Substitutions in an antibody Fv against a RidA family protein

The starting design is an antibody Fv modelled against a RidA family protein from Acetobacteraceae. All structures and outcomes here are computed, so experiments might show different effects on binding.

Target: MMPRALCPSGLSVPVGPYSHAVLAGGLIHVSGLLSLDGDGRLVGAGDAVAQARHIFGLLERILAGSGSDLRHVVKLTFFLTDLRDRFALNQVRSEIFDEWRPASTLVQVAGLIGDGTLMEIEAIATLAESPVS

Starting design: VH: QVQLLQSGAELVRPGASVTLSCKASGYDSDIGIIHWVKQTPVRGLDWIGAFNALLGEQASNQKVKGRAILTADKSSSTAYMELRSLTSEDSAVYYCTRNDGDYGLYVWGTGTTVTVSS VL: DVLMTQTPLSLPVSLGGQASISCRSSQSLLNDDGEDNLEWYLQKPGQSPKLLIYKASNRASGVPDRFSGSGSGTDFTLKISRVETEDLGVYYCFQSLQLPFTFGGGTKLEIK

The two are predicted to dock like this:
């Protein structure tokens, strides 16, 4: 099956040589997401909870565009500029994923692209399959 | 209310370069993504490119690739377009514009006329 | 590149009459959420372009309800009922689905 770039609403078309997500081999590969609105502006300046909520909202929209959802996320990778923000992130993550526990990597980085961005989150998800009921 | 204030008219010679400026002012002067649009009487409106001021990334129409350099200065809320190696076909009105949420290109500058004349 | 074809190029109308402008894209403008990334702009003489319609059918703020957009996928229409002198100018369709973004060639609305 040929790879397919996804075109979700709620994000601007990438200004740069990348896609927000690519569907290939039954997997959705999601680029590192930052807390930006559709106009390319930072959402939640100085607020790790707000940035995390916004990023997971973007992730959910991207997955929904290919018929998937957060329960099909199999891997998360978190890049933080300050590890103290992991507590806010984990609070939001528990709310969003409830009892689902994707494989996870969390690291501190020296910096992220874009002034004021506190975290970048990338994900890999499977396609949703209809349950047998 | 947001305005995009563009620099004044330019008269330049073939082969030269010109830099056009686009300053965001008003309540929401965070420039975000700025688009540049060329207008001529014959061809109408042509999208040239866009620059994401937060991320420092640009996309350009392949037709002008390499001659249009898009930048911004966040401290002054000003976007710039440098056009290099000008020819008479670059004579046009150039607009900067940006989205407002889901509303498309809602905010437009007043345009800068560039005249390339030998 | 997504080719945007507008017809007609020139559209003479009577005041109070109706105008209809067609825009066709070389590929679907639907995004993965089922929304069309098609916009309509009006440029009146001596002015900057102004957004009229976004997502194919939604009127921008301050746009009178005599303007209506319709269509989906590759075939779109802008209709203007009861044309007024303020409606004269050049109309452009525009796709914002994929880079490079592209305009239609324009339709000049003018009085018969």
């Amino acid at each position: 099956m040929m790879p397919r770039a996804l075109c979700p609403s709620g994000l601007s078309v990438p200004v740069g040589p990348y896609s927000h997500a690519v569907l290939a081999g039954g997997l959705i590969h999601v680029s590192g997401l930052l807390s930006l609105d559709g106009d390319g502006r930072l959402v939640g300046a100085g607020d790790a909870v707000a940035q995390a909520r916004h990023i997971f909202g973007l992730l959910e929209r991207i997955l929904a565009g290919s018929g998937s959802d957060l329960r099909h996320v199999v891997k998360l990778t978190f890049f933080l500029t300050d590890l103290r923000d992991r507590f806010a992130l984990n609070q939001v993550r528990s709310e969003i994923f409830d009892e689902w526990r994707p494989a996870s990597t969390l690291v501190q980085v020296a910096g992220l692209i874009g002034d004021g961005t506190l975290m970048e989150i990338e994900a890999i998800a499977t396609l949703a399959e209809s349950p047998v009921s | 209310q947001v305005q995009l204030l563009q620099s004044g008219a330019e008269l330049v010679r073939p082969g030269a370069s010109v830099t056009l400026s686009c300053k965001a002012s008003g309540y929401d002067s965070d420039i975000g993504i700025i688009h540049w649009v060329k207008q001529t009487p014959v061809r109408g409106l042509d999208w040239i490119g866009a620059f994401n001021a937060l991320l420092g990334e640009q996309a350009s129409n392949q037709k002008v690739k390499g001659r249009a350099i898009l930048t911004a200065d966040k401290s002054s809320s000003t976007a710039y377009m440098e056009l290099r190696s000008l020819t008479s076909e670059d004579s046009a009105v150039y607009y900067c514009t940006r989205n407002d949420g889901d509303y498309g290109l809602y905010v437009w500058g007043t345009g800068t006329t560039v005249t390339v004349s030998s | 590149d997504v080719l945007m074809t507008q017809t007609p190029l020139s559209l003479p109308v009577s005041l109070g009459g109706q105008a209809s402008i067609s825009c066709r894209s070389s590929q679907s403008l639907l995004n993965d959420d089922g929304e069309d990334n098609l916009e309509w702009y009006l440029q009146k003489p001596g002015q900057s372009p102004k957004l009229l319609i976004y997502k194919a059918s939604n009127r921008a703020s301050g746009v009178p309800d005599r303007f209506s957009g319709s269509g989906s996928g590759t075939d779109f229409t802008l209709k203007i009922s009861r044309v007024e002198t303020e409606d004269l100018g050049v109309y452009y369709c525009f796709q914002s689905l994929q880079l490079p973004f592209t305009f239609g060639g324009g339709t000049k609305l003018e009085i018969k």

HC and LC mark the binder's heavy and light chains, each numbered sequentially. The Fv sits mostly on target loops. CDR-H1 and CDR-H3 meet target D39, and HC D28 forms a salt bridge with target R41. CDR-H2 covers target V15, L36 and I113, while the light chain lies along target C7, S9 and V13. This design is the current lead as the trials begin.

Trial 1. Predicted affinity for the HC I33→L variant goes down. In CDR-H1, isoleucine packs against target V15, D39 and G40. Leucine keeps the V15 contact and a backbone hydrogen bond to D39 but loses the other packing, and HC N52 slips off V15. Isoleucine's branching near the backbone probably fits this spot better, and it stays.

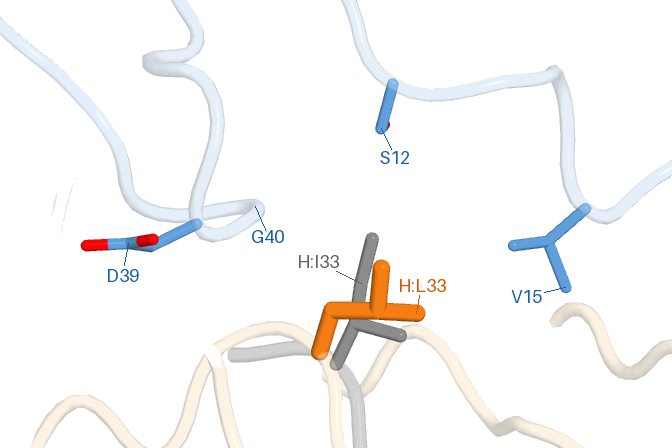
HC I33→L beside target S12, V15, D39 and G40, with the old side chain gray, the new one orange and target residues blue. Only one of the repeated predictions is pictured each time, with dashes for its possible hydrogen bonds; the text follows the consensus of the predictions, so the two can differ.

Trial 2. HC A50→Y + HC L54→I is expected to weaken binding sharply. In the current lead's CDR-H2, A50 grazes target V15 and L54 rests on target L36, G114 and D115. The variant cannot be placed reliably and is dropped. Tyrosine may crowd the space beside V15, but neither substitution is tested alone.

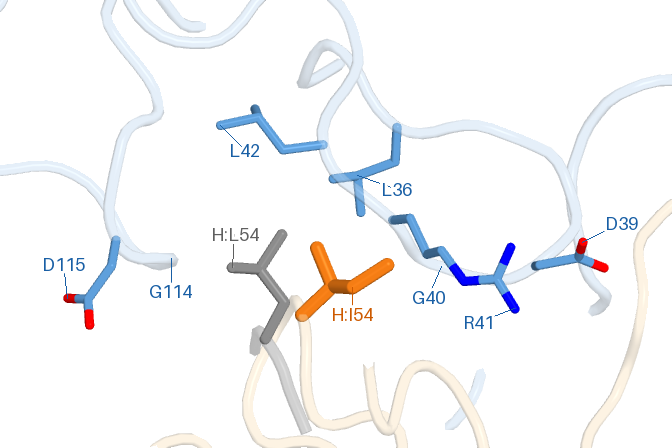
HC L54→I overlaid on the earlier pose, with target L36, R41, L42, G114 and D115.

Trial 3. If HC N52→H is made, the binder is predicted to bind better. Asparagine at this CDR-H2 position touches only target V15, whereas histidine also reaches target G40. Its compact, flat ring plausibly fills the gap between the two loops while remaining polar. This variant becomes the current lead.

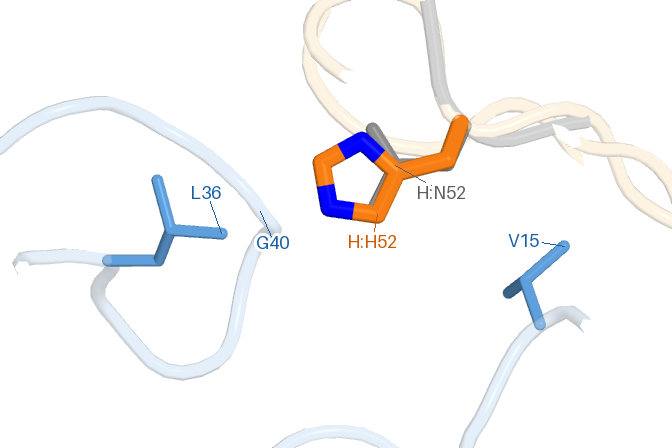
HC N52→H with target V15, L36 and G40.

Trial 4. Predicted affinity for the HC L55→D variant falls. The CDR-H2 leucine lies against target L36 and I113, but aspartate only brushes target Y18 and I113. HC L54 also shifts from target L36 and D115 to I113. A new hydrogen bond from HC H52 to the target G40 backbone does not compensate, probably because a short, charged side chain suits this hydrophobic patch poorly. Leucine stays.

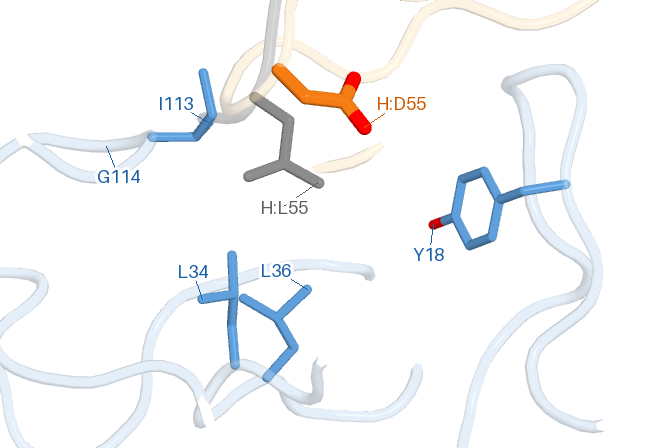
HC L55→D with target Y18, L34, L36, I113 and G114.

Trial 5. HC Q58→S + LC N37→H is expected to leave binding about as is. HC 58, in CDR-H2, only skims target V15 in either form, and LC 37, in CDR-L1, makes no lasting contact. Elsewhere, gains such as a salt bridge from HC R98 to target D39 come with losses such as HC G101's hydrogen bond to D39. Neither substitution is kept.

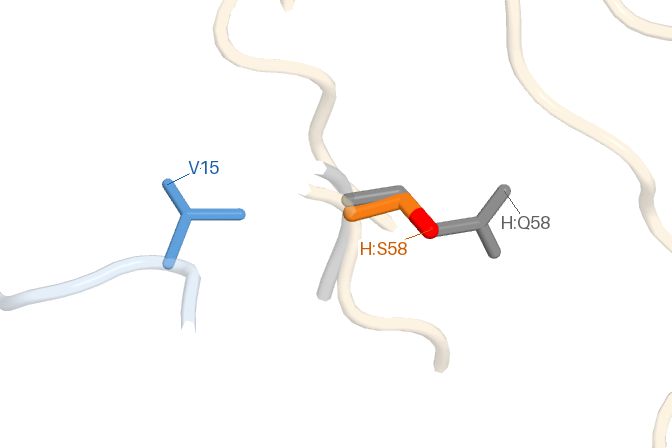
HC Q58→S with target V15.

Trial 6. With LC D33→H, the model predicts tighter binding. The CDR-L1 aspartate engages only target S9. Histidine keeps those interactions, adds packing against target P8 and helix residues R61 and G65, and hydrogen-bonds to the backbone of the latter pair. The ring seems to bridge loop and helix where aspartate falls short. It joins HC H52 in the current lead.

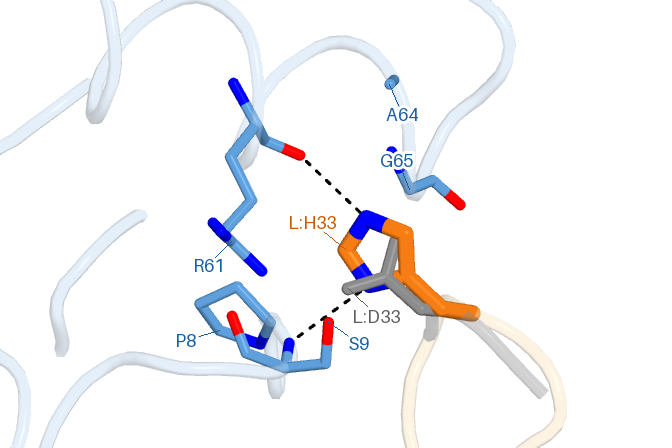
LC D33→H with target P8, S9, R61, A64 and G65.

Trial 7. Predicted affinity for the HC I33→W variant drops steeply. Isoleucine fits among target V15, D39 and G40, but with tryptophan no dependable complex emerges. The indole is probably too large. Together with trial 1, this suggests a site sensitive to both size and shape, and isoleucine remains.

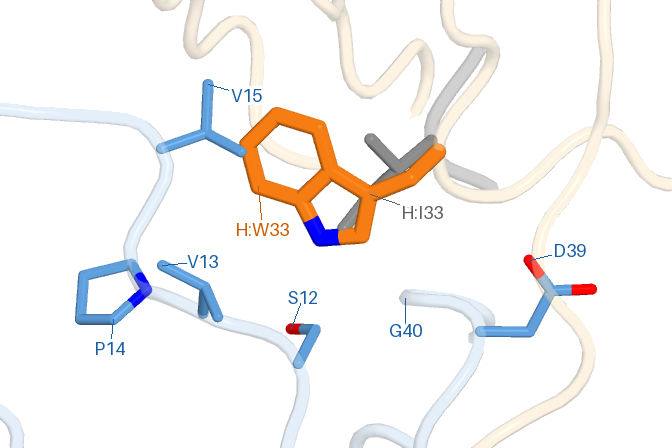
HC I33→W overlaid on the earlier pose, with target S12, V13, P14, V15, D39 and G40.

Trial 8. HC H52→F + LC E35→Q is expected to weaken binding greatly. In the current lead, H52 packs on target V15 and G40, and E35, in CDR-L1, lightly touches target S9. The variant's placement is too uncertain to read contacts from. Phenylalanine's larger, nonpolar ring may be unsuitable, but the lost light-chain charge could also matter. Both are discarded.

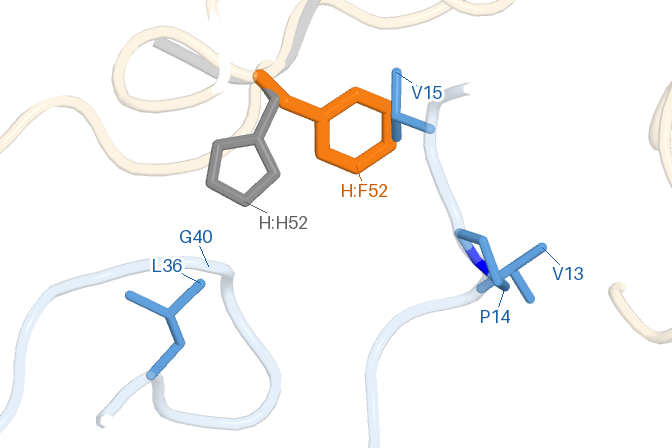
HC H52→F overlaid on the earlier pose, with target V13, P14, V15, L36 and G40.

Trial 9. If HC D100→N + HC G101→A is made, the binder is predicted to bind better. In CDR-H3, D100 makes scant contact with target G38 and D39, whereas asparagine packs against D39 and hydrogen-bonds to it. Alanine keeps glycine's backbone hydrogen bond to G38 and adds packing on target G10, L11, S12 and G38. Removing a like charge and filling a small hollow could both help, though their shares are unknown. The pair enters the current lead.

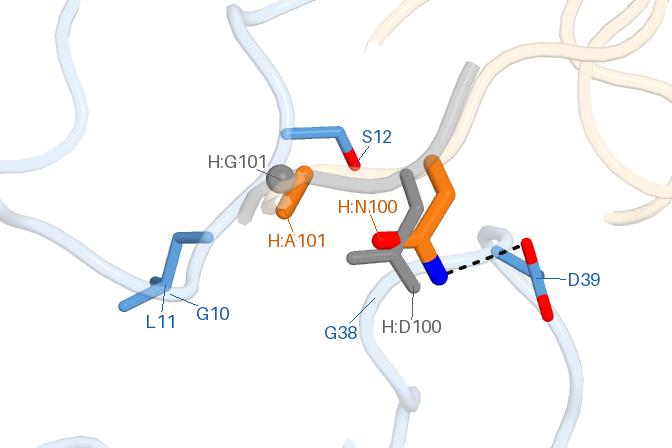
HC D100→N + HC G101→A with target G10, L11, S12, G38 and D39.

Trial 10. Predicted affinity for the LC F101→Y variant stays about the same. Either ring at this CDR-L3 position rests on target V13, and the added hydroxyl finds no target partner. Phenylalanine is retained.

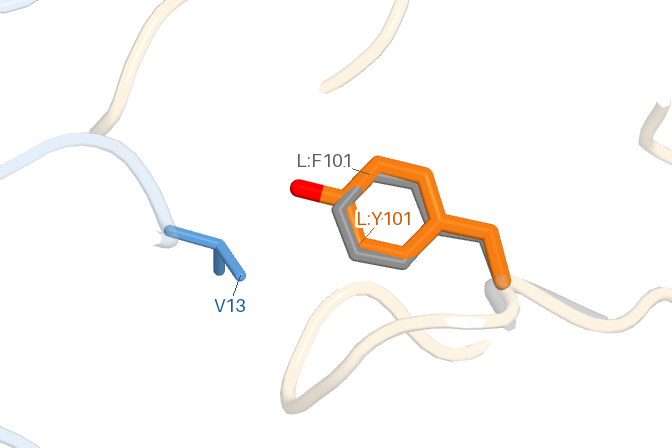
LC F101→Y with target V13.

Trial 11. HC N99→A + LC N37→S is expected to make little difference to binding. HC 99, in CDR-H3, stays marginally in touch with target G38 and D39 while losing a faint contact with target S12. LC 37 again has no steady partner. Both side chains appear peripheral, and the current lead stands.

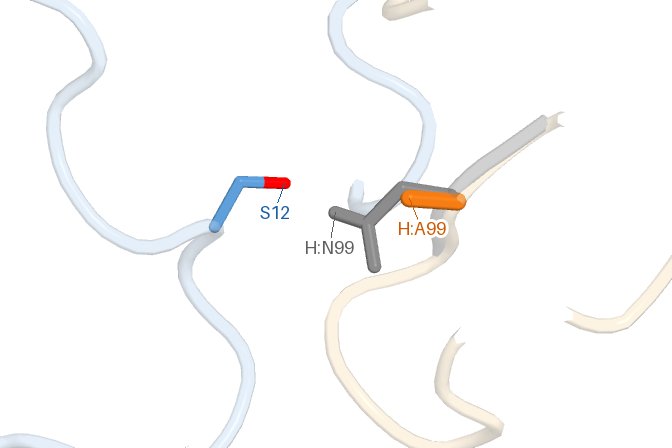
HC N99→A with target S12.

Trial 12. With HC E57→F, the binder is predicted to bind about equally well. The CDR-H2 glutamate packs on target V15, and phenylalanine extends this to target G16, Y18 and I113. However, HC A59 leaves V15, HC A101 leaves target S12, and framework HC K74 loses its salt bridge to target D115. These losses may cancel the wider coverage, and glutamate stays.

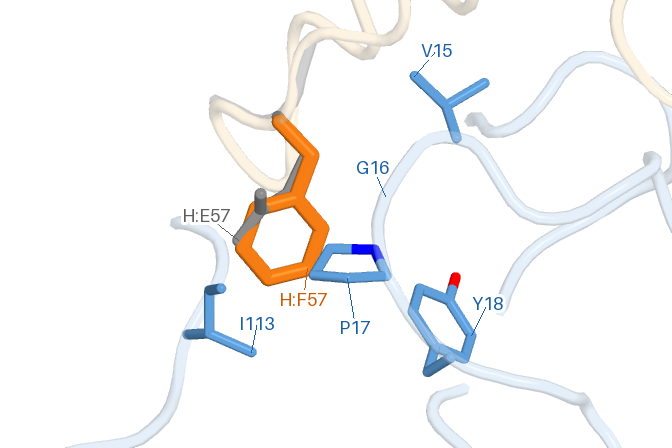
HC E57→F with target V15, G16, P17, Y18 and I113.

Trial 13. Predicted affinity for the HC L54→Y variant is essentially unchanged. Leucine now sits against target L42, G114 and D115. Tyrosine packs on target L36, L42 and G114 and hydrogen-bonds to target T117 and the D115 backbone, while HC A59 loses target V15. The contacts do not clearly explain why the new bonds bring no gain. Tyrosine is not carried forward.

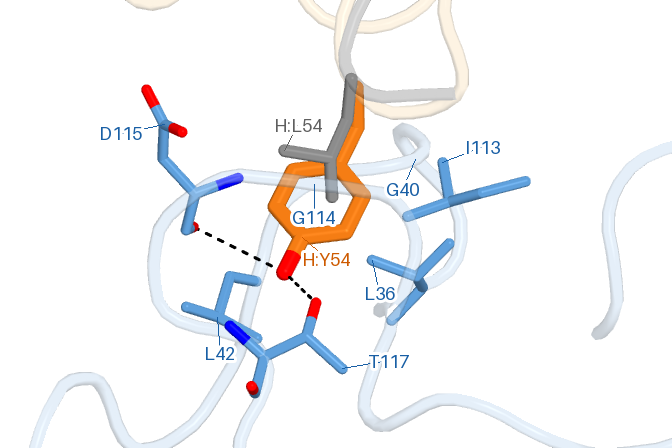
HC L54→Y with target L36, G40, L42, I113, G114, D115 and T117.

Trial 14. HC R98→E + LC N31→V is expected to weaken binding. At the base of CDR-H3, glutamate turns a repulsion with target R41 into a salt bridge, but sits near the like-charged target D39, and HC D28 loses its own bridge to R41. In CDR-L1, valine keeps asparagine's contact with target C7 but not S9, and LC D32 loses its salt bridge to target R4. Either substitution could be responsible, and neither is kept.

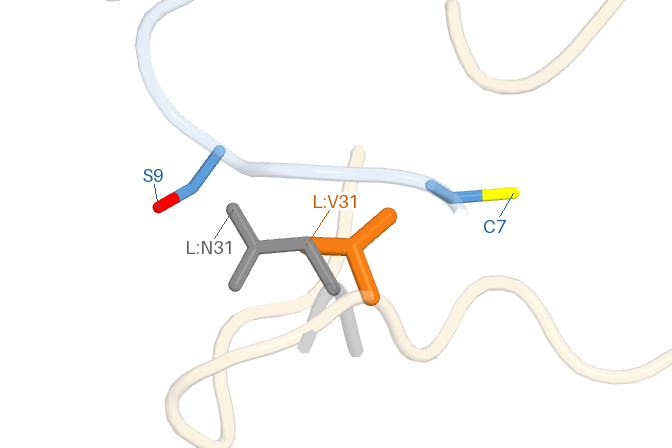
LC N31→V with target C7 and S9.

The best design is the lead from trial 9, carrying HC N52→H + HC D100→N + HC G101→A + LC D33→H. It is predicted to bind far better than the start, with a confidently modelled interface.

Final design: VH: QVQLLQSGAELVRPGASVTLSCKASGYDSDIGIIHWVKQTPVRGLDWIGAFHALLGEQASNQKVKGRAILTADKSSSTAYMELRSLTSEDSAVYYCTRNNADYGLYVWGTGTTVTVSS VL: DVLMTQTPLSLPVSLGGQASISCRSSQSLLNDHGEDNLEWYLQKPGQSPKLLIYKASNRASGVPDRFSGSGSGTDFTLKISRVETEDLGVYYCFQSLQLPFTFGGGTKLEIK

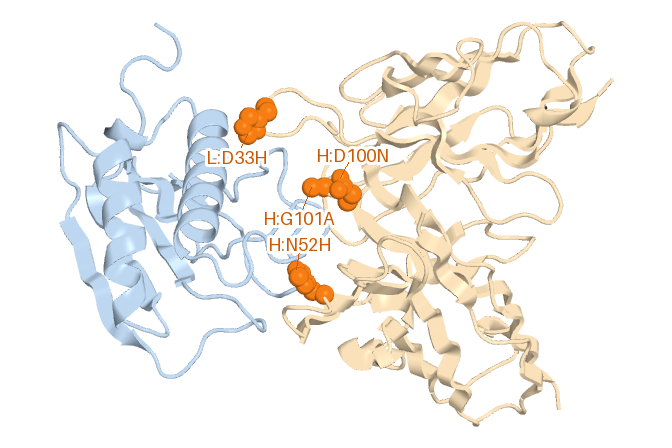
The final complex, with the target pale blue, the binder pale orange and side chains that differ from the start as orange spheres.

Against this target, the predictions favor close fit over bulk. Around target V15 and G40, they favor isoleucine at HC 33 and histidine at HC 52, while target L36 and I113 call for a hydrophobic HC 55. Beside target G38 and D39, they prefer neutral, hydrogen-bonding asparagine at HC 100 together with alanine at HC 101. Histidine at LC 33 links target S9 to the helix. The best design also keeps salt bridges from HC D28, HC K74 and LC D32 to target R41, D115 and R4, respectively, and hydrophobic CDR-L3 contacts with target C7 and V13, where either ring tried at LC 101 serves.

The predictions argue against leucine or tryptophan at HC 33, aspartate at HC 55, and the combinations in trials 2, 8 and 14. Larger aromatics at HC 54 and 57 are tolerated without computed gain, as are the paired changes involving HC 58, HC 99 and LC 37.